# Reshaping a Minibinder for Glyoxalase, One Round at a Time

The target is a glyoxalase from Bacillales, possibly one domain of the full protein.

Target sequence: MTEYLESIHHVQLAAPVGGEEKARRFYKDILGFTEVEKPAQMRANGGCWFEQGSISLHIGIETPFVPAERAHPALYTSHLEDLAERLQQYQIDVEFDTRYEGYKRFYVYDPFRNRIEILQRES

Starting binder, 77 residues: SRRRRRYRRLEQLARRLIRKSRKNRAAQSVYKLVLRQVRKAAKRGDDRLAEIVYRILRRRLKKSGRNKRALRALERI

A model of the two together, with the target as the first chain:
């Protein structure tokens, strides 16, 4: 059977109207993403696009907005402990989970309560 | 048990650091995370969680020159 799909191009998450500055604070200023320019045709819709390494993340405006309870992206890191400490220094709680054998990981919520998993392979 | 004693000593150290860091909100928040996760590890007998939290605390204390006694106490745990 043909392998029709190759990789994740981007992850789309959502935020309520007016959420762009909170998204920048969380994804750009704290998590270290770089904001990238949206195509001109899409700028009127609001929102922000972010990149870090091979990760492309889009925050789109959705109204009404309700965060998913279970659906979430998982992002790989090689600096799990340092990132957890950094988030906590900004008063953003993280919740460690050890049930995934071979990985250390935690969950964190963005300003809109989107759930995000951060994980690292255990050496 | 050795495990229960380790969890207890980690918890006691985290509580002390929370009290001593009242004027440093960022540091205190990290120590509160440590306390919360040590209690969780103790309740579940989760040594992997305890080790993650131990490493976070150790790295934090090494960065600060003002926590040498706490770092030594941690390293005895």
């Amino acid at each position: 059977m043909t392998e029709y799909l190759e990789s994740i191009h981007h992850v789309q998450l959502a935020a309520p109207v007016g959420g762009e500055e909170k998204a920048r604070r969380f994804y750009k200023d704290i998590l270290g993403f770089t904001e990238v320019e949206k195509p001109a045709q899409m700028r009127a819709n609001g929102g922000c696009w972010f990149e870090q390494g091979s990760i492309s993340l889009h925050i789109g405006i959705e109204t009404p907005f309700v965060p998913a309870e279970r659906a979430h992206p998982a992002l790989y890191t090689s600096h799990l402990e340092d990132l957890a400490e950094r988030l906590q220094q900004y008063q953003i709680d993280v919740e460690f989970d050890t049930r995934y054998e071979g990985y250390k990981r935690f969950y964190v919520y963005d300003p809109f309560r989107n759930r995000i998993e951060i994980l690292q392979r255990e050496s | 048990s050795r495990r229960r004693r380790r969890y207890r000593r980690l918890e006691q150290l985290a509580r002390r650091l929370i009290r001593k860091s009242r004027k440093n909100r960022a540091a205190q928040s990290v120590y509160k995370l440590v306390l919360r996760q040590v209690r969780k590890a103790a309740k579940r007998g989760d040594d992997r969680l305890a080790e993650i939290v131990y490493r976070i605390l150790r790295r934090r204390l090494k960065k600060s020159g003002r926590n040498k006694r706490a770092l030594r106490a941690l390293e005895r745990i």

Every structure and every outcome described here is computed by a structure prediction model; no assay has measured any of it.

## Ala26→Lys/Arg48→Lys/Arg60→Ala/Lys63→Arg

Take the starting design as the baseline. What happens when position 26 on the binder's helix 2 and positions 48, 60 and 63 on its helix 3 all change at once?

The set is predicted to be advantageous, and it becomes the new baseline. Lys26 still rests against target Gln89, as Ala26 did. Lys48 keeps the salt bridge to target Glu122 and a hydrogen bond to the backbone of Tyr103, but gives up the one to the backbone of Thr98. Ala60 loses Arg60's salt bridge with target Glu85, while Arg63 holds Glu85 and adds Asp82. Perhaps one basic side chain is enough near Glu85, though four swaps together leave the credit unassigned.

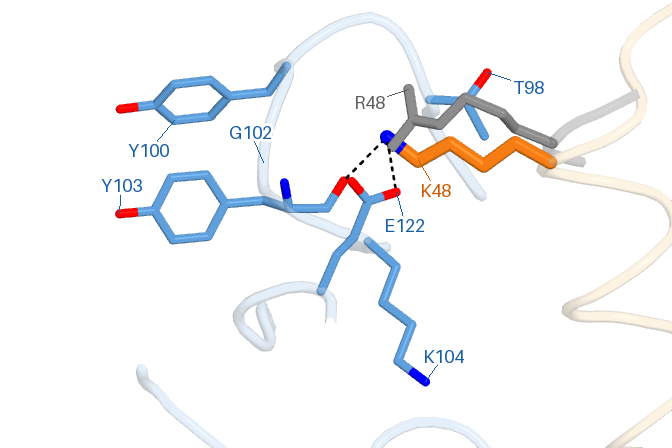
Close-up of Arg48→Lys, with the old side chain gray, the new one orange, and target residues Thr98, Tyr100, Tyr103 and Glu122 among those in blue. In every panel, a dashed line is a polar contact in that particular model; some don't hold up in repeat predictions, and the text doesn't count them.

## Arg25→His/Asp46→Tyr/Lys48→Arg/Arg59→Lys

Can helix 2 take a histidine at 25, the loop a tyrosine at 46, and helix 3 an arginine at 48 and a lysine at 59?

This round ranks far lower, so the baseline stays. In the baseline, Asp46 hydrogen-bonds to target Thr98, Lys48 pairs with Glu122, and Arg59 pairs with Asp82; Arg25 has only a marginal contact with Gln91. For the variant, the model finds no reliable placement, so its new contacts can't be read. Bulky, uncharged Tyr46 may fit poorly where small Asp46 sat, but the round doesn't isolate it.

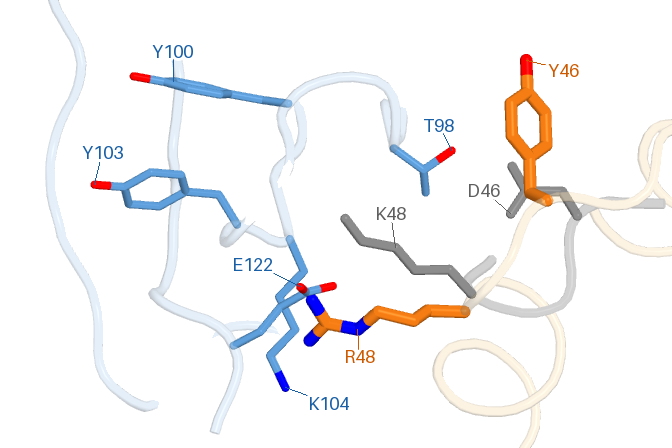
Close-up of Lys48→Arg and Asp46→Tyr, the variant laid onto the earlier design's pose, near target Thr98, Tyr103 and Glu122.

## Arg16→Glu/Ala50→Phe/Tyr54→His

What if the swaps fall on residues with no lasting contact with the target: 16 on helix 1, and 50 and 54 on helix 3?

The trio outperforms the baseline in silico and is carried forward. None of the three touches the target steadily before or after, so the interface contacts don't explain the gain. An effect within the binder itself is possible, but contacts with the target can't show it.

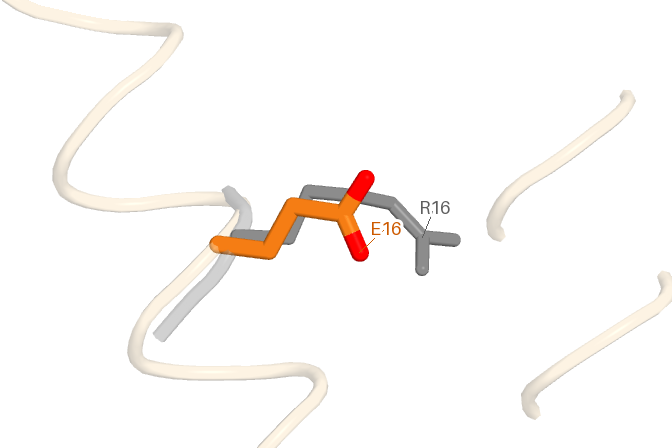
Close-up of Arg16→Glu, with no target residue near enough to be drawn.

## Arg22→Lys/Arg63→Lys/Leu74→Ala

Here position 63 returns to its original lysine, while loop residue 22 and helix 4 residue 74 change away from the target. Does the design notice?

It does: the set is predicted to boost binding, and the baseline now includes it. Lys63 keeps both salt bridges, to target Asp82 and Glu85, which fits the positive charge it shares with arginine. Elsewhere, Lys48 gains hydrogen bonds to the backbone of Thr98 and Tyr100, and Ser29 settles against Gln88, while Lys40 loses its bond to the backbone of Phe96. Which swap brings the gain is unresolved.

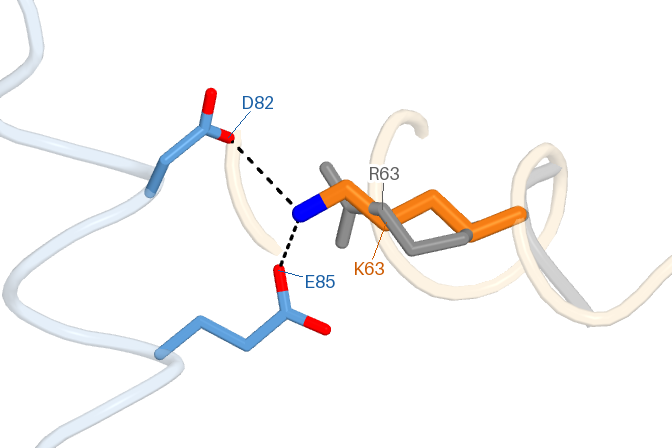
Close-up of Arg63→Lys beside target Asp82 and Glu85.

## Leu49→Ile

Leucine and isoleucine have the same atoms in a different arrangement. Does that matter at position 49, on helix 3?

Strikingly, yes: this single swap is predicted to be highly damaging, and the baseline keeps leucine. Leu49 lies against target Phe96; Ile49 loses that contact and only grazes Thr98. Lys48 also loses its hydrogen bonds to the backbone of Thr98, Tyr100 and Tyr103. New contacts from Arg36 to Val94, and from Lys40 to Glu95 and Phe96, don't make up for this. The likely reason is shape, since both side chains are equally greasy.

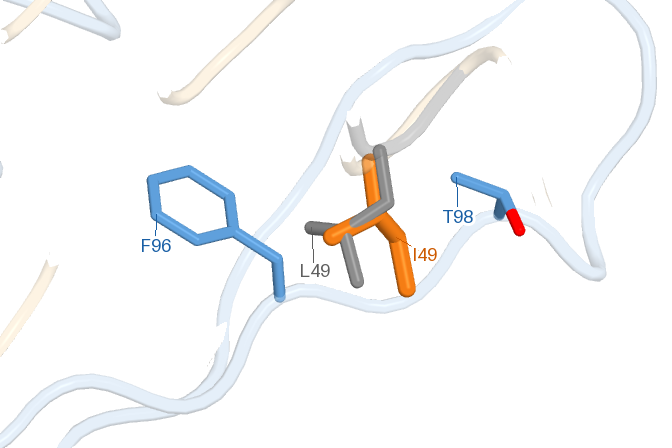
Close-up of Leu49→Ile near target Phe96 and Thr98.

## Ile52→Ala/Val53→Ala/Arg59→Phe

How much can helix 3 be trimmed at 52 and 53 if a large aromatic arrives at 59?

Not this much: the combination is predicted to destabilize the complex severely, and the baseline is unchanged. Ile52 covers target Phe96 and Lys104, Val53 sits at the edge of Phe96, and Arg59 pairs with Asp82. The variant has no trustworthy pose. Alanine offers less greasy surface and phenylalanine has no charge for Asp82, so either loss could contribute.

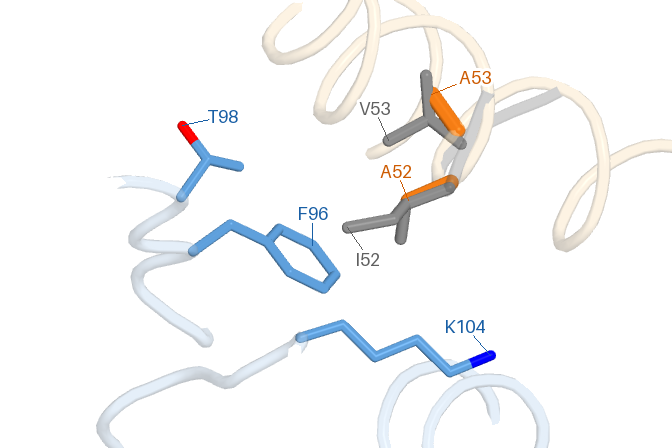
Close-up of Ile52→Ala and Val53→Ala, the variant laid onto the earlier design's pose, near target Phe96, Thr98 and Lys104.

## Gln37→Glu

Position 37, on helix 2, lies against a phenylalanine of the target. Would a negative charge be welcome there?

The swap ranks higher than the baseline and replaces it. Glu37 stays against target Phe96, just as Gln37 did, and neighbouring Arg36 gains a hydrogen bond to the backbone of Val94. Because this is a lone swap, the predicted gain belongs to it. One plausible reason is that an acidic residue eases the crowding of positive charge on this very basic binder.

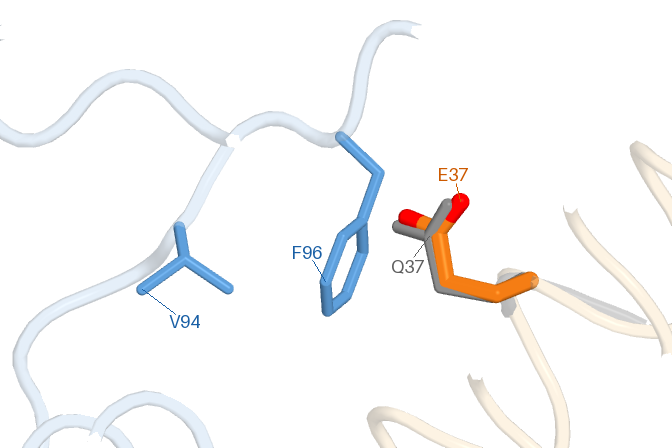
Close-up of Gln37→Glu near target Val94 and Phe96.

## Ile56→Val

What does it cost to shave one carbon from position 56, on helix 3?

Enough to be seen: valine underperforms in silico, a plain loss though not a collapse, and isoleucine stays in the baseline. Ile56 touches both target Glu81 and Phe96, but Val56 keeps only Glu81. Val53 moves onto Phe96 and Ala60 onto Glu85, without rescuing the ranking. The smaller side chain probably fills the space beside Phe96 less well.

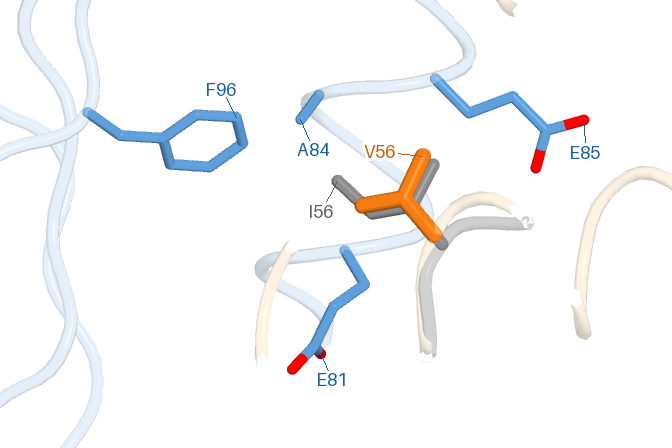
Close-up of Ile56→Val near target Glu81, Glu85 and Phe96.

## Lys26→Arg/Arg36→Glu/Lys48→Gln

Now the charges move: one basic residue exchanged for another at 26, a reversal at 36, both on helix 2, and a neutral side chain at 48 on helix 3. Does the interface hold?

The model predicts a sharply diminished binder with no dependable pose, and the baseline stands. Arg36 forms a salt bridge with target Asp93, and Lys48 forms one with Glu122. Glu36 would set negative against negative, while Gln48 can't form a salt bridge at all. Charge loss is the likely theme, though the swaps aren't separated.

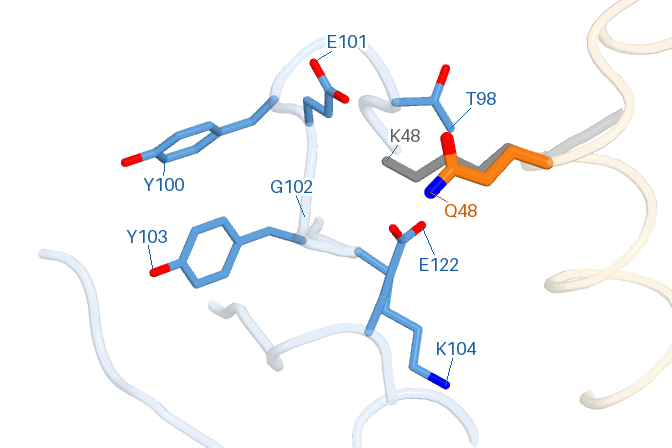
Close-up of Lys48→Gln, the variant laid onto the earlier design's pose, near target Thr98, Tyr100, Tyr103 and Glu122.

## Leu33→Tyr/Asp46→Gln/Ile56→His/Arg59→Tyr

Could larger or more polar side chains do the same work at 33 on helix 2, at 46 in the loop, and at 56 and 59 on helix 3?

Together they rank far below the baseline, which is kept. Leu33 spans target Gln88, Val94 and Phe96; Ile56 also reaches Phe96; Asp46 bonds to Thr98; Arg59 pairs with Asp82. With the variant's pose uncertain, none of these can be traced onward. Polar His56 seems a weak substitute for isoleucine beside Phe96, but it is one suspect among four.

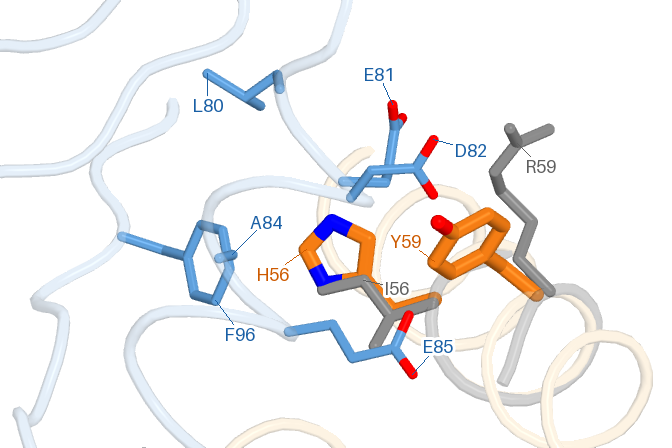
Close-up of Ile56→His and Arg59→Tyr, the variant laid onto the earlier design's pose, near target Glu81, Asp82 and Phe96.

## Val30→Thr/Asp46→Asn/Arg59→Gln

These swaps are gentler in size: 30 on helix 2, 46 in the loop, 59 on helix 3. Is similar size enough?

No, the trio is predicted to be badly damaging, and the baseline remains. Yet Thr30 gains a hydrogen bond to target Glu85, and Asn46 keeps its bond to Thr98. The losses lie elsewhere: Gln59 has no salt bridge with Asp82, Leu33 comes away from Val94 and Phe96, and Arg36 drops its bond to the backbone of Val94. The missing charge at 59 is a reasonable, unproven explanation.

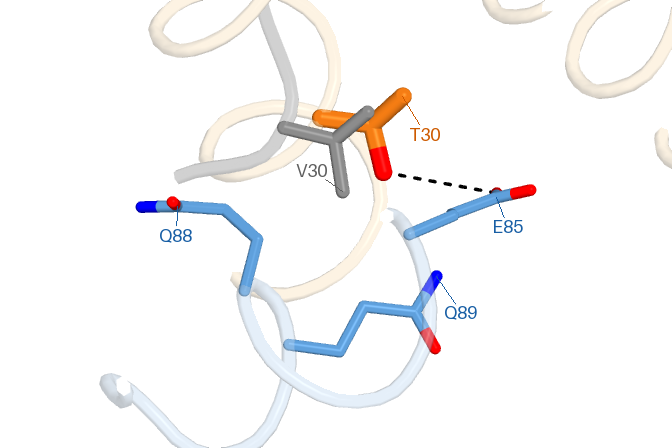
Close-up of Val30→Thr near target Glu85, Gln88 and Gln89.

## Arg25→His/Lys26→Tyr/Ile56→Leu

What if two rings enter helix 2 at 25 and 26 while isoleucine becomes leucine at 56 on helix 3?

The result is a much lower rank, and the baseline doesn't move. Lys26 lies on target Gln89, Arg25 grazes Gln91, and Ile56 touches Glu81 and Phe96. The variant's placement is too uncertain to compare. Leucine is as greasy as isoleucine, so if position 56 contributes, shape is the likelier issue.

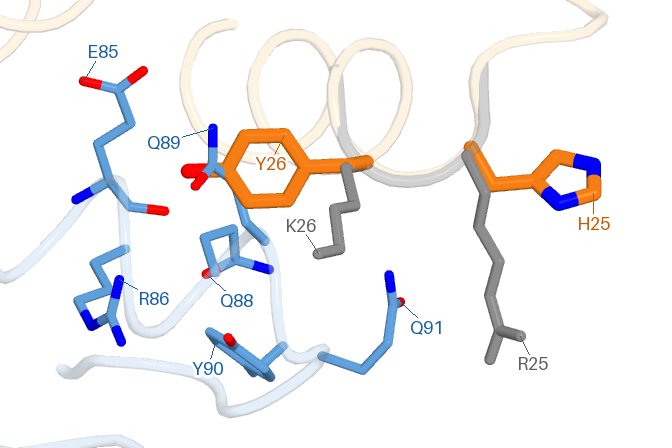
Close-up of Lys26→Tyr and Arg25→His, the variant laid onto the earlier design's pose, near target Gln89 and Gln91.

## Leu33→Asp/Lys48→Leu/Ala60→Gly

Suppose greasy and charged trade places: aspartate at 33 on helix 2, leucine at 48 on helix 3, with glycine at 60 further along. Can the complex adapt?

It is predicted to be strongly destabilized, so the baseline holds. Leu33 normally meets target Val94 and Phe96, and Lys48 pairs with Glu122; Ala60 has little contact with Glu85. No reliable pose emerges. A charge facing greasy residues and a greasy chain facing an acid are both poor matches, and the round can't rank them.

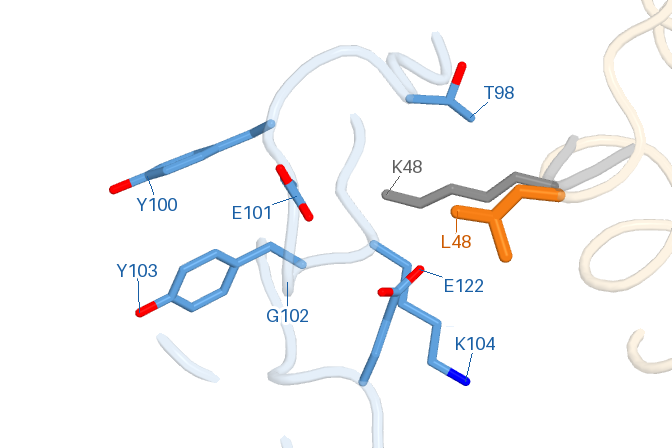
Close-up of Lys48→Leu, the variant laid onto the earlier design's pose, near target Thr98, Tyr100, Tyr103 and Glu122.

## Ser29→Asn/Arg55→Pro/Ile56→Thr

Will helix 2 accept asparagine at 29, and helix 3 a proline at 55 followed by threonine?

The swaps are predicted to diminish binding heavily, leaving the baseline in place. Ser29 hydrogen-bonds to target Gln88, Arg55 forms a salt bridge with Glu81, and Ile56 covers Glu81 and Phe96. The variant has no settled pose. Proline in mid-helix tends to disrupt the helix, a strong candidate here, though its two companions also change contact residues.

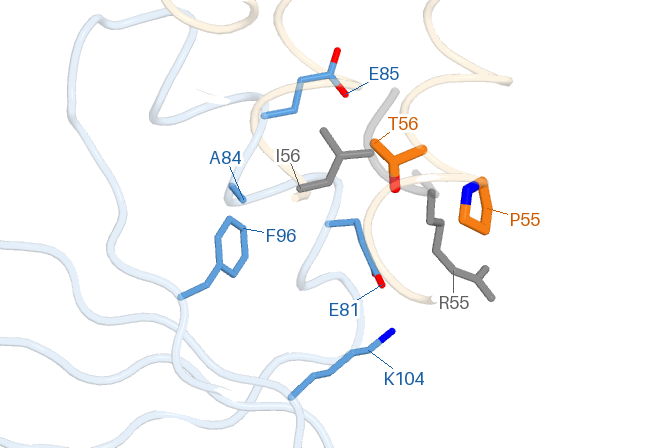
Close-up of Ile56→Thr and Arg55→Pro, the variant laid onto the earlier design's pose, near target Glu81, Phe96 and Lys104.

## Glu37→Ala/Leu49→Lys/Arg59→Trp

How does the design respond to alanine at 37 on helix 2, with lysine at 49 and tryptophan at 59 on helix 3?

It underperforms by a wide margin, and the baseline is retained. Glu37 and Leu49 both lie against target Phe96, and Arg59 pairs with Asp82. The new pose can't be trusted, so the contacts after the swaps are unknown. A charged lysine is a doubtful partner for Phe96, and that may be part of the trouble.

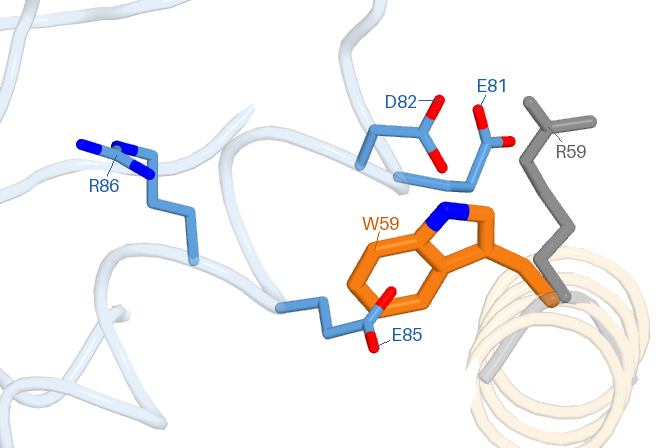
Close-up of Arg59→Trp, the variant laid onto the earlier design's pose, near target Glu81, Asp82 and Glu85.

## Arg25→Leu/Asp46→His/Arg55→Lys

If position 55 on helix 3 keeps its positive charge, can helix 2 take leucine at 25 and the loop histidine at 46?

The set ranks far lower, and the baseline carries on. Lys55 reproduces Arg55's contacts, including the salt bridge with target Glu81 and the awkward closeness to positive Lys104. Leu25 even forms a backbone hydrogen bond to Gln91. His46, however, loses Asp46's bond to Thr98, Ser29 leaves the side of Gln88, and Lys48 loses its bond to the backbone of Tyr100. The loop swap looks the likeliest source, without proof.

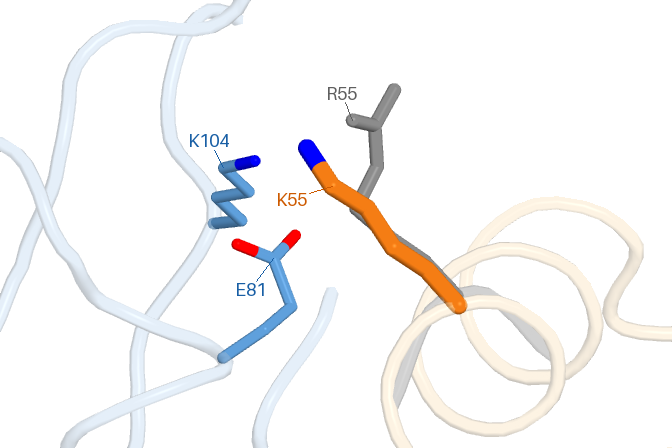
Close-up of Arg55→Lys near target Glu81 and Lys104.

## Arg36→Asn

Asparagine is polar but shorter than arginine and uncharged. Is polarity alone enough at position 36, on helix 2?

Evidently not: this lone swap is predicted to be severely damaging, and the baseline keeps arginine. Arg36 pairs with target Asp93 and bonds to the backbone of Val94; Asn36 has no steady contact at all. Ser29 also loses its bond to the side chain of Gln88. The loss of charge and reach probably explains the result.

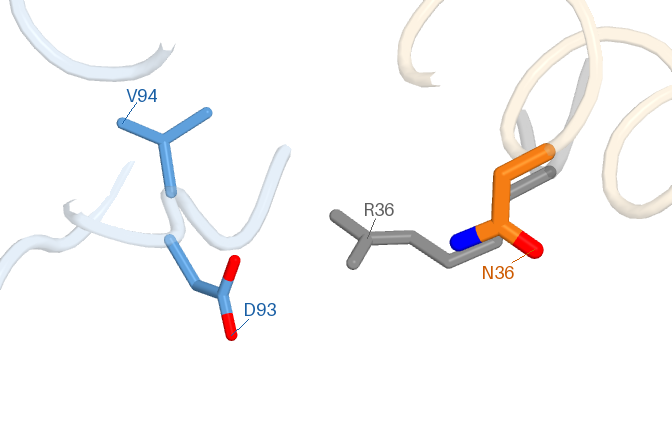
Close-up of Arg36→Asn near target Asp93 and Val94.

## The design that leads

The best design overall is the baseline set by Gln37→Glu, which also carries the swaps of the earlier successful rounds. It ranks far above the start in silico, with a confidently modelled interface.

Final binder: SRRRRRYRRLEQLARELIRKSKKNRKAQSVYKLVLREVRKAAKRGDDKLFEIVHRILRRALKKSGRNKRALRAAERI

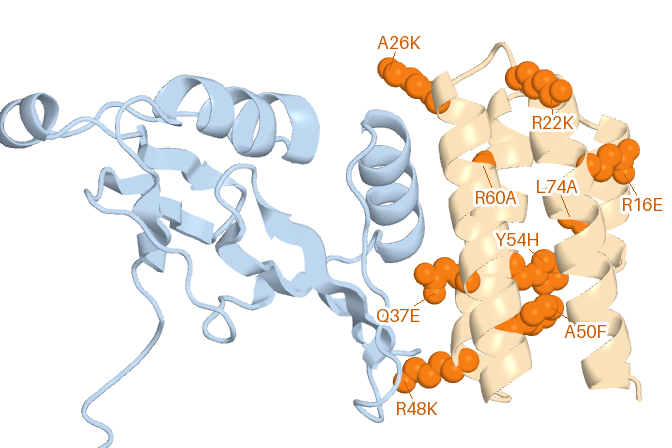
The whole final complex, target pale blue and binder pale orange, with side chains that differ from the start as orange spheres.

## What this target wants from a binder

The predictions favor a greasy cluster around target Phe96, built by binder Leu33, Leu49, Ile52 and Ile56. Shape matters: Leu49→Ile and Ile56→Val each lose ground alone. At 33 and 52 the evidence comes only from mixed rounds.

Around that cluster, they favor positive charge facing the target's acids. Arg36, opposite Asp93, has the clearest support, because asparagine fails there alone. Arg59 opposite Asp82 and Lys48 opposite Glu122 fit the same pattern, but their replacements were always tested in company. Position 63 keeps its salt bridges as lysine or arginine, and position 55 does likewise opposite Glu81.

Near Thr98, the small acid Asp46 looks worth keeping, since every round that replaces it ranks far lower, always alongside other swaps. Ser29 suits Gln88 with similar uncertainty. Glu37 is favored over glutamine by a clean comparison.

Best avoided, then, are reshaped greasy residues at Phe96, lost positive charge opposite the acids, and, more tentatively, proline within helix 3. Positions away from the target can still matter to the prediction, even when the contacts don't say why.